The starting design is a minibinder of two helices, both lying against its target, an isoprenylcysteine carboxylmethyltransferase family protein.

Target: MPEAHLLGLAAGAVLQRTRPWPLPGPQSAHRLVGLPLFAAGAWRIARAVRAARTTALADPDLLVVTGPYAAARNPMYVGWALLHLGAAVAGGWGWMLVSYPPVAAWMHGEVLREERALDDAFGAEYRRYRAAVPRYLPRLTRSCS

Starting design: DPLILFFSMFFFLLKRYKERRKFKKKILKKLKKKAKKNKKSKKYLYAKAQQTLSMVDAYFFYEDLHTILFFFILIFFFPSLGR

Predicted structure:
Amino acid sequence: MPEAHLLGLAAGAVLQRTRPWPLPGPQSAHRLVGLPLFAAGAWRIARAVRAARTTALADPDLLVVTGPYAAARNPMYVGWALLHLGAAVAGGWGWMLVSYPPVAAWMHGEVLREERALDDAFGAEYRRYRAAVPRYLPRLTRSCS
Amino acid sequence: DPLILFFSMFFFLLKRYKERRKFKKKILKKLKKKAKKNKKSKKYLYAKAQQTLSMVDAYFFYEDLHTILFFFILIFFFPSLGR
């Protein structure tokens, strides 16, 4: 997880210990909703870690251009969000859940900064790539008609 | 004390954040230099650059996983002192 997500979760954990704020409803409902979200996030991150380990990050010529990275420019952002939200809901922890919006905004700003650096480095070729590939979620034809 | 554990984790994560940013800058310099060398591979190189930068977060998370889990266990399990 990026450091902002971890800090938000840690701050939420401290607050939850000192001034508990449980989410409404039974714990079974929290588990039913939160665990699938966490599992989906964990699976997306595990796939990304495997891809990173099979690629020499110090040697970019060997980088993988297929799989989830071919469909979205930054699929990791969604994976981190799912882990954060899944953990917060599964535990029924209000403080961890409310820590998500400011963390998500910070992470989005970091992504925008990185995209500006890529635009400066590669110019028009990167701008065409950016126009063709969505930032976070794959462009899906919602209806095949 | 949960606050002591939180601030210890905060400073660890701040250090890792700075290291991660430095690592991304080094990779971007390498990719930019490679784009100047090979015109044909330049088309794929910016897509690879975008993907590499997003993957660095996962790499650092994996590297730090045990330390991260240790801090969260202490915050939840040992509230008095962060030993």
């Amino acid at each position: 997880m990026p450091e902002a997500h971890l800090l938000g979760l840690a701050a939420g954990a401290v607050l939850q210990r000192t001034r508990p704020w449980p989410l409404p409803g039974p714990q079974s409902a929290h588990r039913l909703v939160g665990l699938p979200l966490f599992a989906a996030g964990a699976w997306r991150i595990a796939r990304a870690v495997r891809a990173a380990r099979t690629t020499a990050l110090a040697d970019p010529d060997l980088l993988v251009v297929t799989g989830p990275y071919a469909a979205a420019r930054n699929p990791m952002y969604v994976g981190w969000a799912l882990l954060h939200l899944g953990a917060a809901v599964a535990g029924g922890w209000g403080w961890m859940l409310v820590s998500y919006p400011p963390v998500a905004a910070w992470m989005h700003g970091e992504v925008l900064r990185e995209e500006r650096a890529l635009d400066d480095a590669f110019g028009a070729e990167y701008r065409r790539y950016r126009a063709a590939v969505p930032r976070y979620l794959p462009r899906l034809t919602r209806s095949c008609s | 004390d949960p606050l002591i554990l939180f601030f210890s984790m905060f400073f660890f994560l701040l250090k890792r954040y700075k290291e991660r940013r430095k690592f991304k800058k080094k990779i971007l310099k390498k990719l930019k230099k490679k784009a100047k060398k090979n015109k044909k591979s330049k088309k794929y190189l910016y897509a690879k650059a975008q993907q590499t930068l997003s993957m660095v977060d996962a790499y650092f998370f994996y590297e730090d996983l045990h330390t991260i889990l240790f801090f969260f266990i202490l915050i939840f399990f040992f509230p008095s002192l962060g030993r």

The binder's first helix runs along the target's N-terminal helix and on past target Glu110, Glu114 and Phe122. The second returns across target Tyr129, Tyr69 and Trp80, ending near target Trp93. All structures here are computed, and every statement about binding is a prediction from a modelled interface, not a measurement. Each trial makes substitutions in the parent, the best binder so far.

Problem: What do Y17H, L28I, A47V and A58L do together?

Solution: They are predicted to diminish binding, so the parent stays. In the first helix, His17 keeps the tyrosine's hydrogen bond to target Glu110 but loses target Glu3 and Arg113, while Ile28 shifts from target Ala117 to Leu118. Val47 adds target Val65, and Leu58 presses more closely on target Val49, Met76 and Trp80. Histidine's shorter reach may matter, but no substitution is isolated.

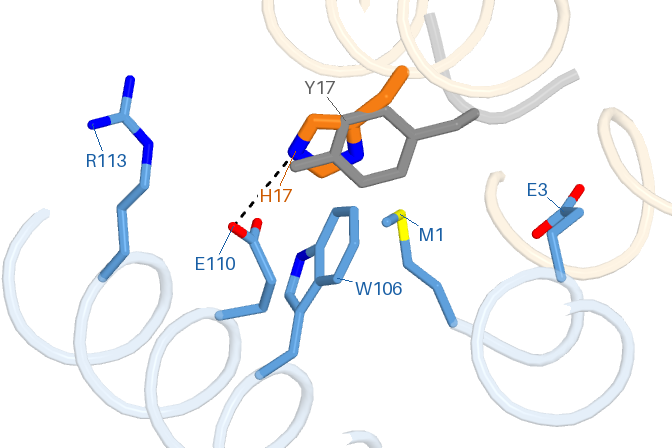
Y17H near target Glu3, Glu110 and Arg113, with the old side chain gray, the new one orange and target residues blue. Dashes in these pictures mark polar contacts in a single prediction; only those that persist from model to model count as bonds in the text.

Problem: How does L53I compare with the parent?

Solution: Predicted binding is essentially unchanged, and the substitution is not kept. Leu53, in the second helix, touches target Glu114 and Leu118, whereas isoleucine touches only Glu114. The site seems to tolerate either branching pattern.

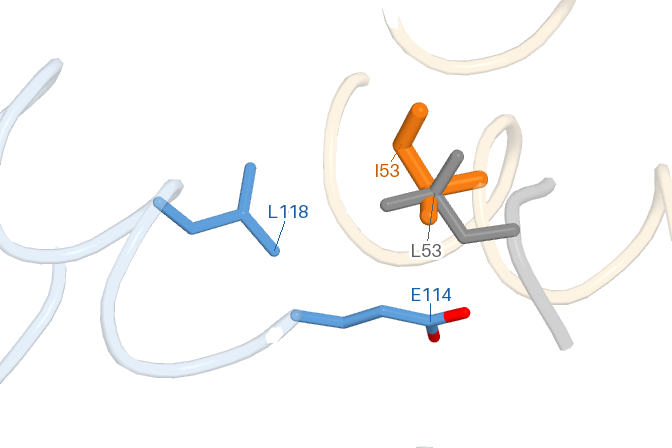
L53I beside target Glu114 and Leu118.

Problem: What follows from R20D, L31K, A47L and K48Y?

Solution: The set is predicted to destabilize the complex and is dropped. No reliable arrangement emerges, so only the old contacts are known. Binder Arg20 forms a salt bridge with target Glu3, which aspartate could repel instead. Binder Leu31 rests on target Pro60, Ala47 meets target Tyr129, and Lys48 hydrogen-bonds to the backbone of target Asp61.

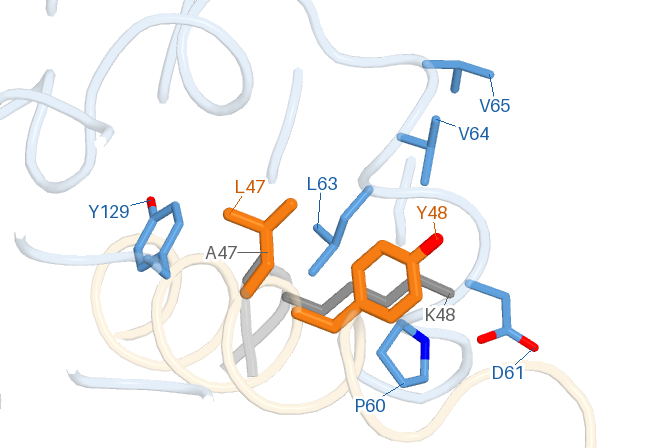
K48Y and A47L near target Asp61, Leu63, Val65 and Tyr129.

Problem: How does the binder fare with F10Y, K24R, L28F and F61Y?

Solution: This combination is predicted to diminish binding and is set aside; its placement is uncertain. In the parent, Phe10 and Phe61 contact target Leu7 and Trp80, Lys24 pairs with target Glu114, and Leu28 touches target Ala117. Added hydroxyls or bulk might suit these mostly nonpolar sites poorly.

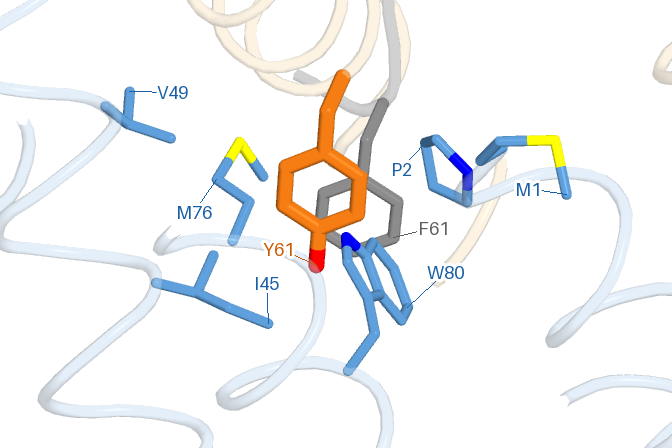
F61Y near target Ile45, Val49, Met76 and Trp80.

Problem: What is the effect of F6Y, K32L and Q50E?

Solution: Predicted stability stays about level, and the parent is retained. Glu50 preserves the glutamine's hydrogen bond to target Tyr126 and adds a salt bridge to target Arg73, but sits near the like-charged target Glu115, perhaps offsetting the gain. Tyr6 moves from target Ala10 and Ala11 to Val14, and Leu32 adds target Phe122 to its contact with Ala121.

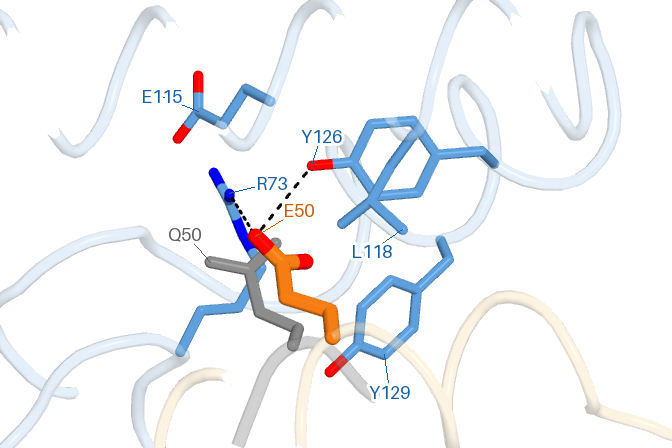
Q50E among target Arg73, Glu115 and Tyr126.

Problem: What happens with D57Y alone?

Solution: It is predicted to destabilize the complex and is not adopted. Asp57, midway along the binder's second helix, lies against target Trp80. The variant cannot be placed with confidence; one possibility is that a large ring does not fit here.

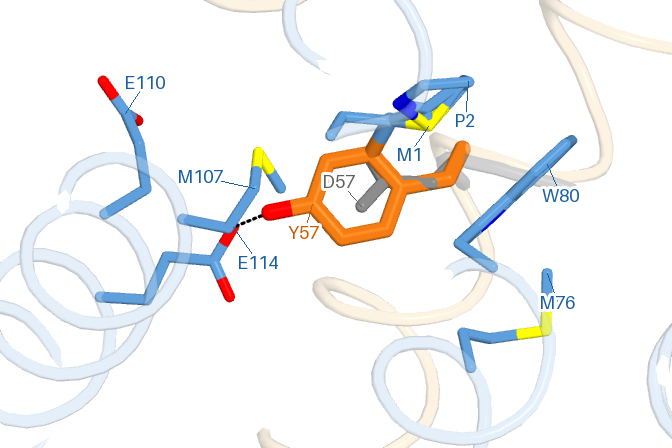
D57Y near target Met1, Met76 and Trp80.

Problem: How do M9I, L28P, K42G and F61Y affect the design?

Solution: Together they are predicted to diminish binding, leaving the parent in place. The new contacts are unresolved. In the parent, Met9 touches target Ala10, Leu28 target Ala117 and Phe61 target Trp80, while Lys42 pairs with target Glu125. Glycine cannot make that salt bridge, and both it and proline tend to weaken helices, which may contribute.

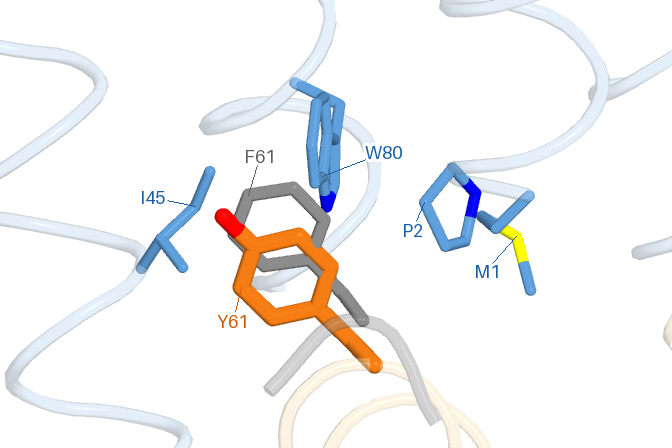
F61Y beside target Pro2, Ile45 and Trp80.

Problem: What does F23N do?

Solution: The substitution is predicted to diminish binding and is discarded. Phe23, in the binder's first helix, covers target Leu57, but asparagine makes no lasting contact. Binder Lys42 also loses its salt bridge to target Glu125. A small polar side chain probably cannot replace the ring's hydrophobic contact.

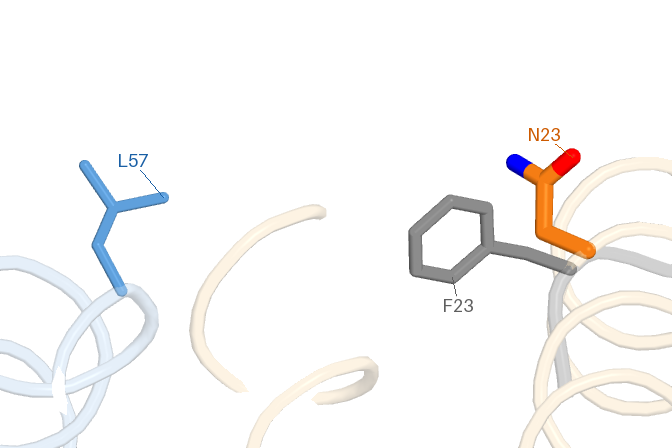
F23N next to target Leu57.

Problem: How does F61M fare?

Solution: It is predicted to leave binding much as it is, so the parent stays. Binder Phe61 contacts target Trp80; the flexible methionine also reaches target Pro2, Ile45 and Met76. This hydrophobic pocket apparently does not require a ring, though the wider contact brings no clear gain.

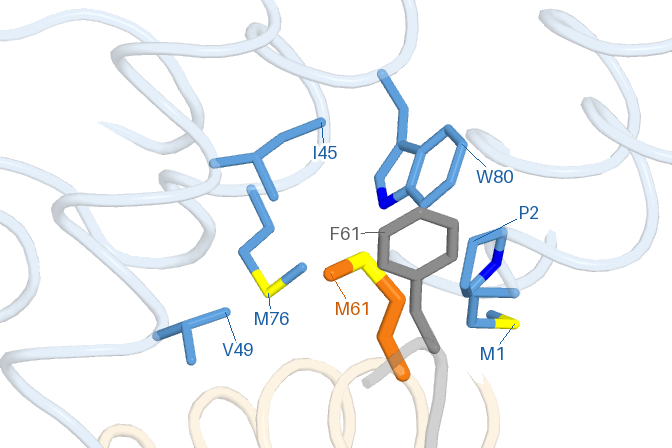
F61M among target Pro2, Ile45, Met76 and Trp80.

Problem: What comes of K24P, A35Q and F61Q?

Solution: They are predicted to destabilize the complex severely and are dropped. No dependable binding geometry appears. Pro24 forfeits the lysine's salt bridge to target Glu114 and may kink the first helix. Glutamines replace binder Ala35 and Phe61, which face the nonpolar target Phe122 and Trp80. Any of these could be costly.

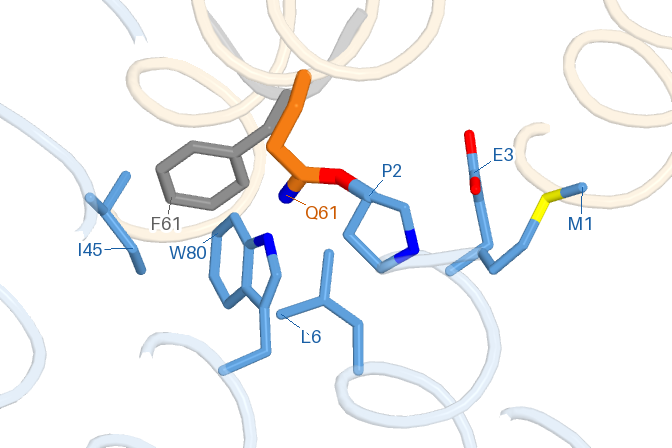
F61Q near target Pro2, Ile45 and Trp80.

Problem: What is the result of Y46A?

Solution: It is predicted to boost binding, and this design becomes the parent. Alanine, early in the second helix, keeps the tyrosine's contacts with target Phe122, Glu125 and Tyr126, giving up Tyr129. Binder Tyr44 gains hydrogen bonds to the backbone of target Asp61 and Leu63, although salt bridges from binder Lys34 and Lys42 disappear. Removing bulk may let the helix settle better against the target.

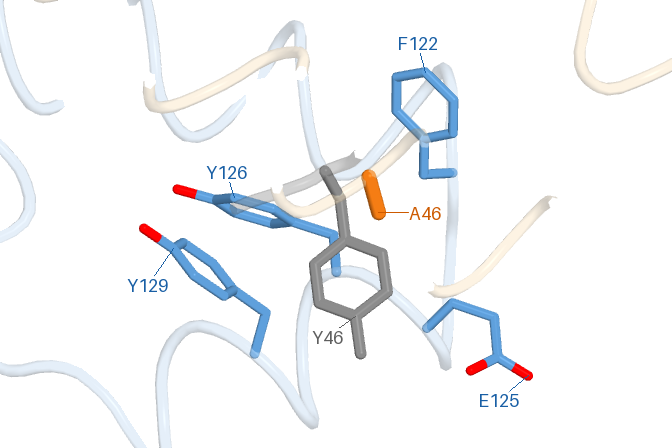
Y46A beside target Phe122, Glu125, Tyr126 and Tyr129.

Problem: How do L45F, A47K, A49E and Q50F change matters?

Solution: The group is predicted to diminish binding and is not carried forward. Phe45 makes fuller contact with target Phe122, but Glu49 loses the alanine's contact with that ring, and Lys47 loses target Leu63. Phe50 lies among the target's aromatic residues, giving up Arg73, Leu118 and the hydrogen bond to Tyr126. These losses plausibly outweigh the added packing.

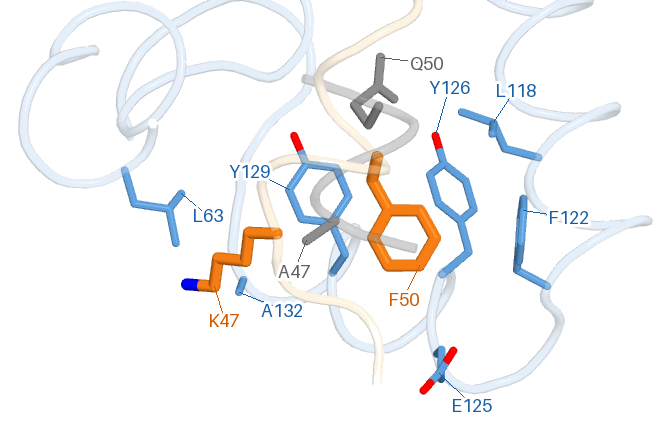
Q50F and A47K near target Leu63, Phe122, Tyr126 and Tyr129.

Problem: What do L13N, K34I, D57L and F76W produce?

Solution: A large drop in binding is predicted, and the parent stands. Asn13 loses the leucine's contact with target Leu7, while position 34 stays free of the target. Leu57 gains closer contacts around target Met1 and Met76. Trp76 leaves target Ala13, Arg17 and Trp93 for Arg31, Leu35 and Ala90, suggesting that this end of the binder is displaced.

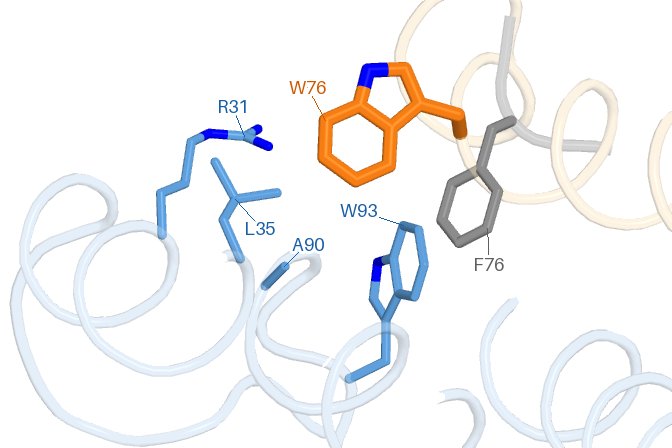
F76W with target Arg31, Leu35, Ala90 and Trp93, the old binder overlaid on the new pose.

Problem: What is the outcome of F72L, S80I and R83N?

Solution: These C-terminal substitutions are predicted to stabilize the complex, and all pass into the new parent. Leu72 keeps target Leu6 but loses the phenylalanine's contacts with Leu9 and Ala10. Binder positions 80 and 83 make no persistent contact before or after, and binder Phe76 loses a backbone hydrogen bond to target Arg17. The contacts do not explain the gain.

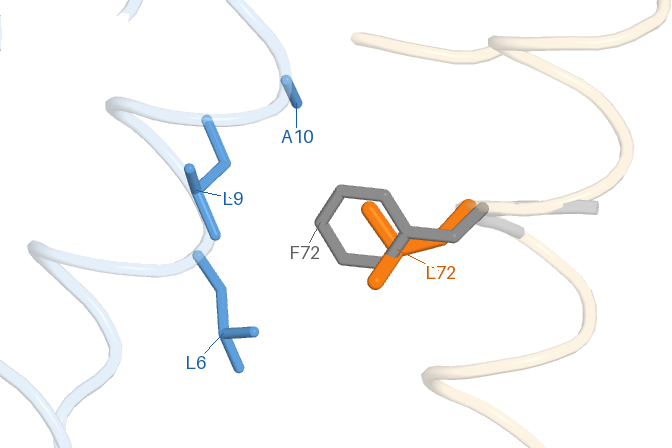
F72L beside target Leu6, Leu9 and Ala10.

Problem: How does the design respond to K39P, K48M, T52R and P79A?

Solution: Jointly they are predicted to boost binding, giving a new parent. Met48 keeps only target Asp61, losing the lysine's hydrogen bond to the backbone of target Leu62. Arg52 now bonds to that backbone, which threonine did not reach. Ala79 trades target Arg17 for Ala13 and Trp93, and removing the proline may steady the helix end. Position 39 remains out of contact. No substitution can be credited alone.

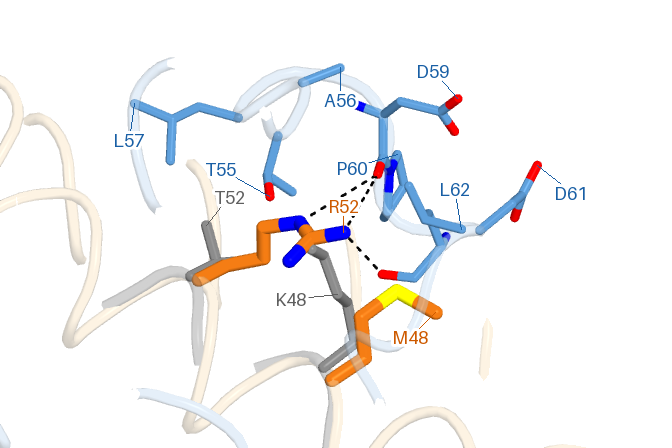
K48M and T52R near target Asp61 and Leu62.

Problem: What do R16K, R21K and F61W do?

Solution: They are predicted to destabilize the complex and are not kept. Lys16, like the arginine, only grazes target Glu3. Lys21 retains a salt bridge to target Glu110 and avoids the like-charged Arg113. Trp61 stays in the pocket by target Trp80, exchanging Val49 for Pro2. The larger ring may fit less well, but the contacts show no clear cause.

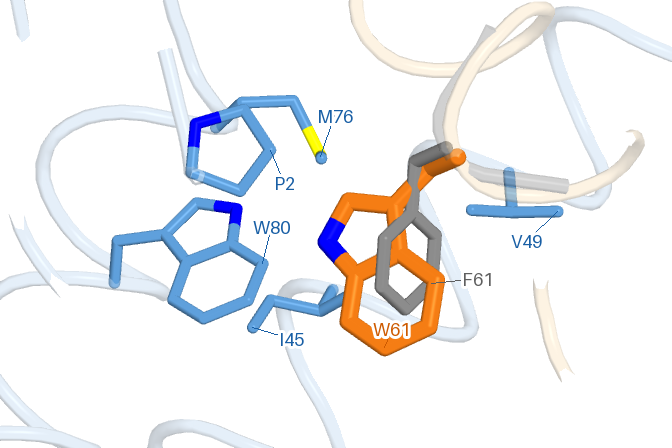
F61W among target Pro2, Ile45, Val49, Met76 and Trp80.

The best design carries K39P, Y46A, K48M, T52R, F72L, P79A, S80I and R83N. It is predicted to bind far better than the start, with a confidently modelled interface.

Final design: DPLILFFSMFFFLLKRYKERRKFKKKILKKLKKKAKKNPKSKKYLAAMAQQRLSMVDAYFFYEDLHTILFFLILIFFFAILGN

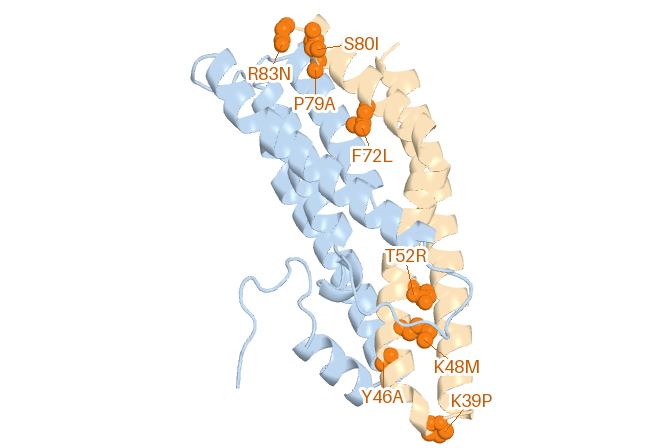
The final complex, with the target pale blue, the binder pale orange and side chains differing from the start as orange spheres.

The predictions favor hydrophobic side chains at binder positions 6, 10, 13, 68, 72 and 75 along the target's N-terminal helix, and at 76 and 79 near target Trp93. Position 61 suits phenylalanine or methionine in the pocket by target Trp80. Around target Phe122, small residues at binder positions 35, 46 and 49 fit the best model, with direct evidence only for Ala46.

On the polar side, the favored design sets Arg20, Arg21 and Lys24 against target Glu3, Glu110 and Glu114. Binder Tyr17 and Gln50 hydrogen-bond to target Glu110 and Tyr126, while binder Tyr44, Gln51 and Arg52 bond to the backbone of the target loop from Asp61 to Val64.

Single substitutions argue against asparagine in place of binder Phe23 and tyrosine at binder positions 46 and 57. Grouped ones suggest, less firmly, avoiding proline within the first helix, polar residues at position 61 and acidic residues facing the target's glutamates.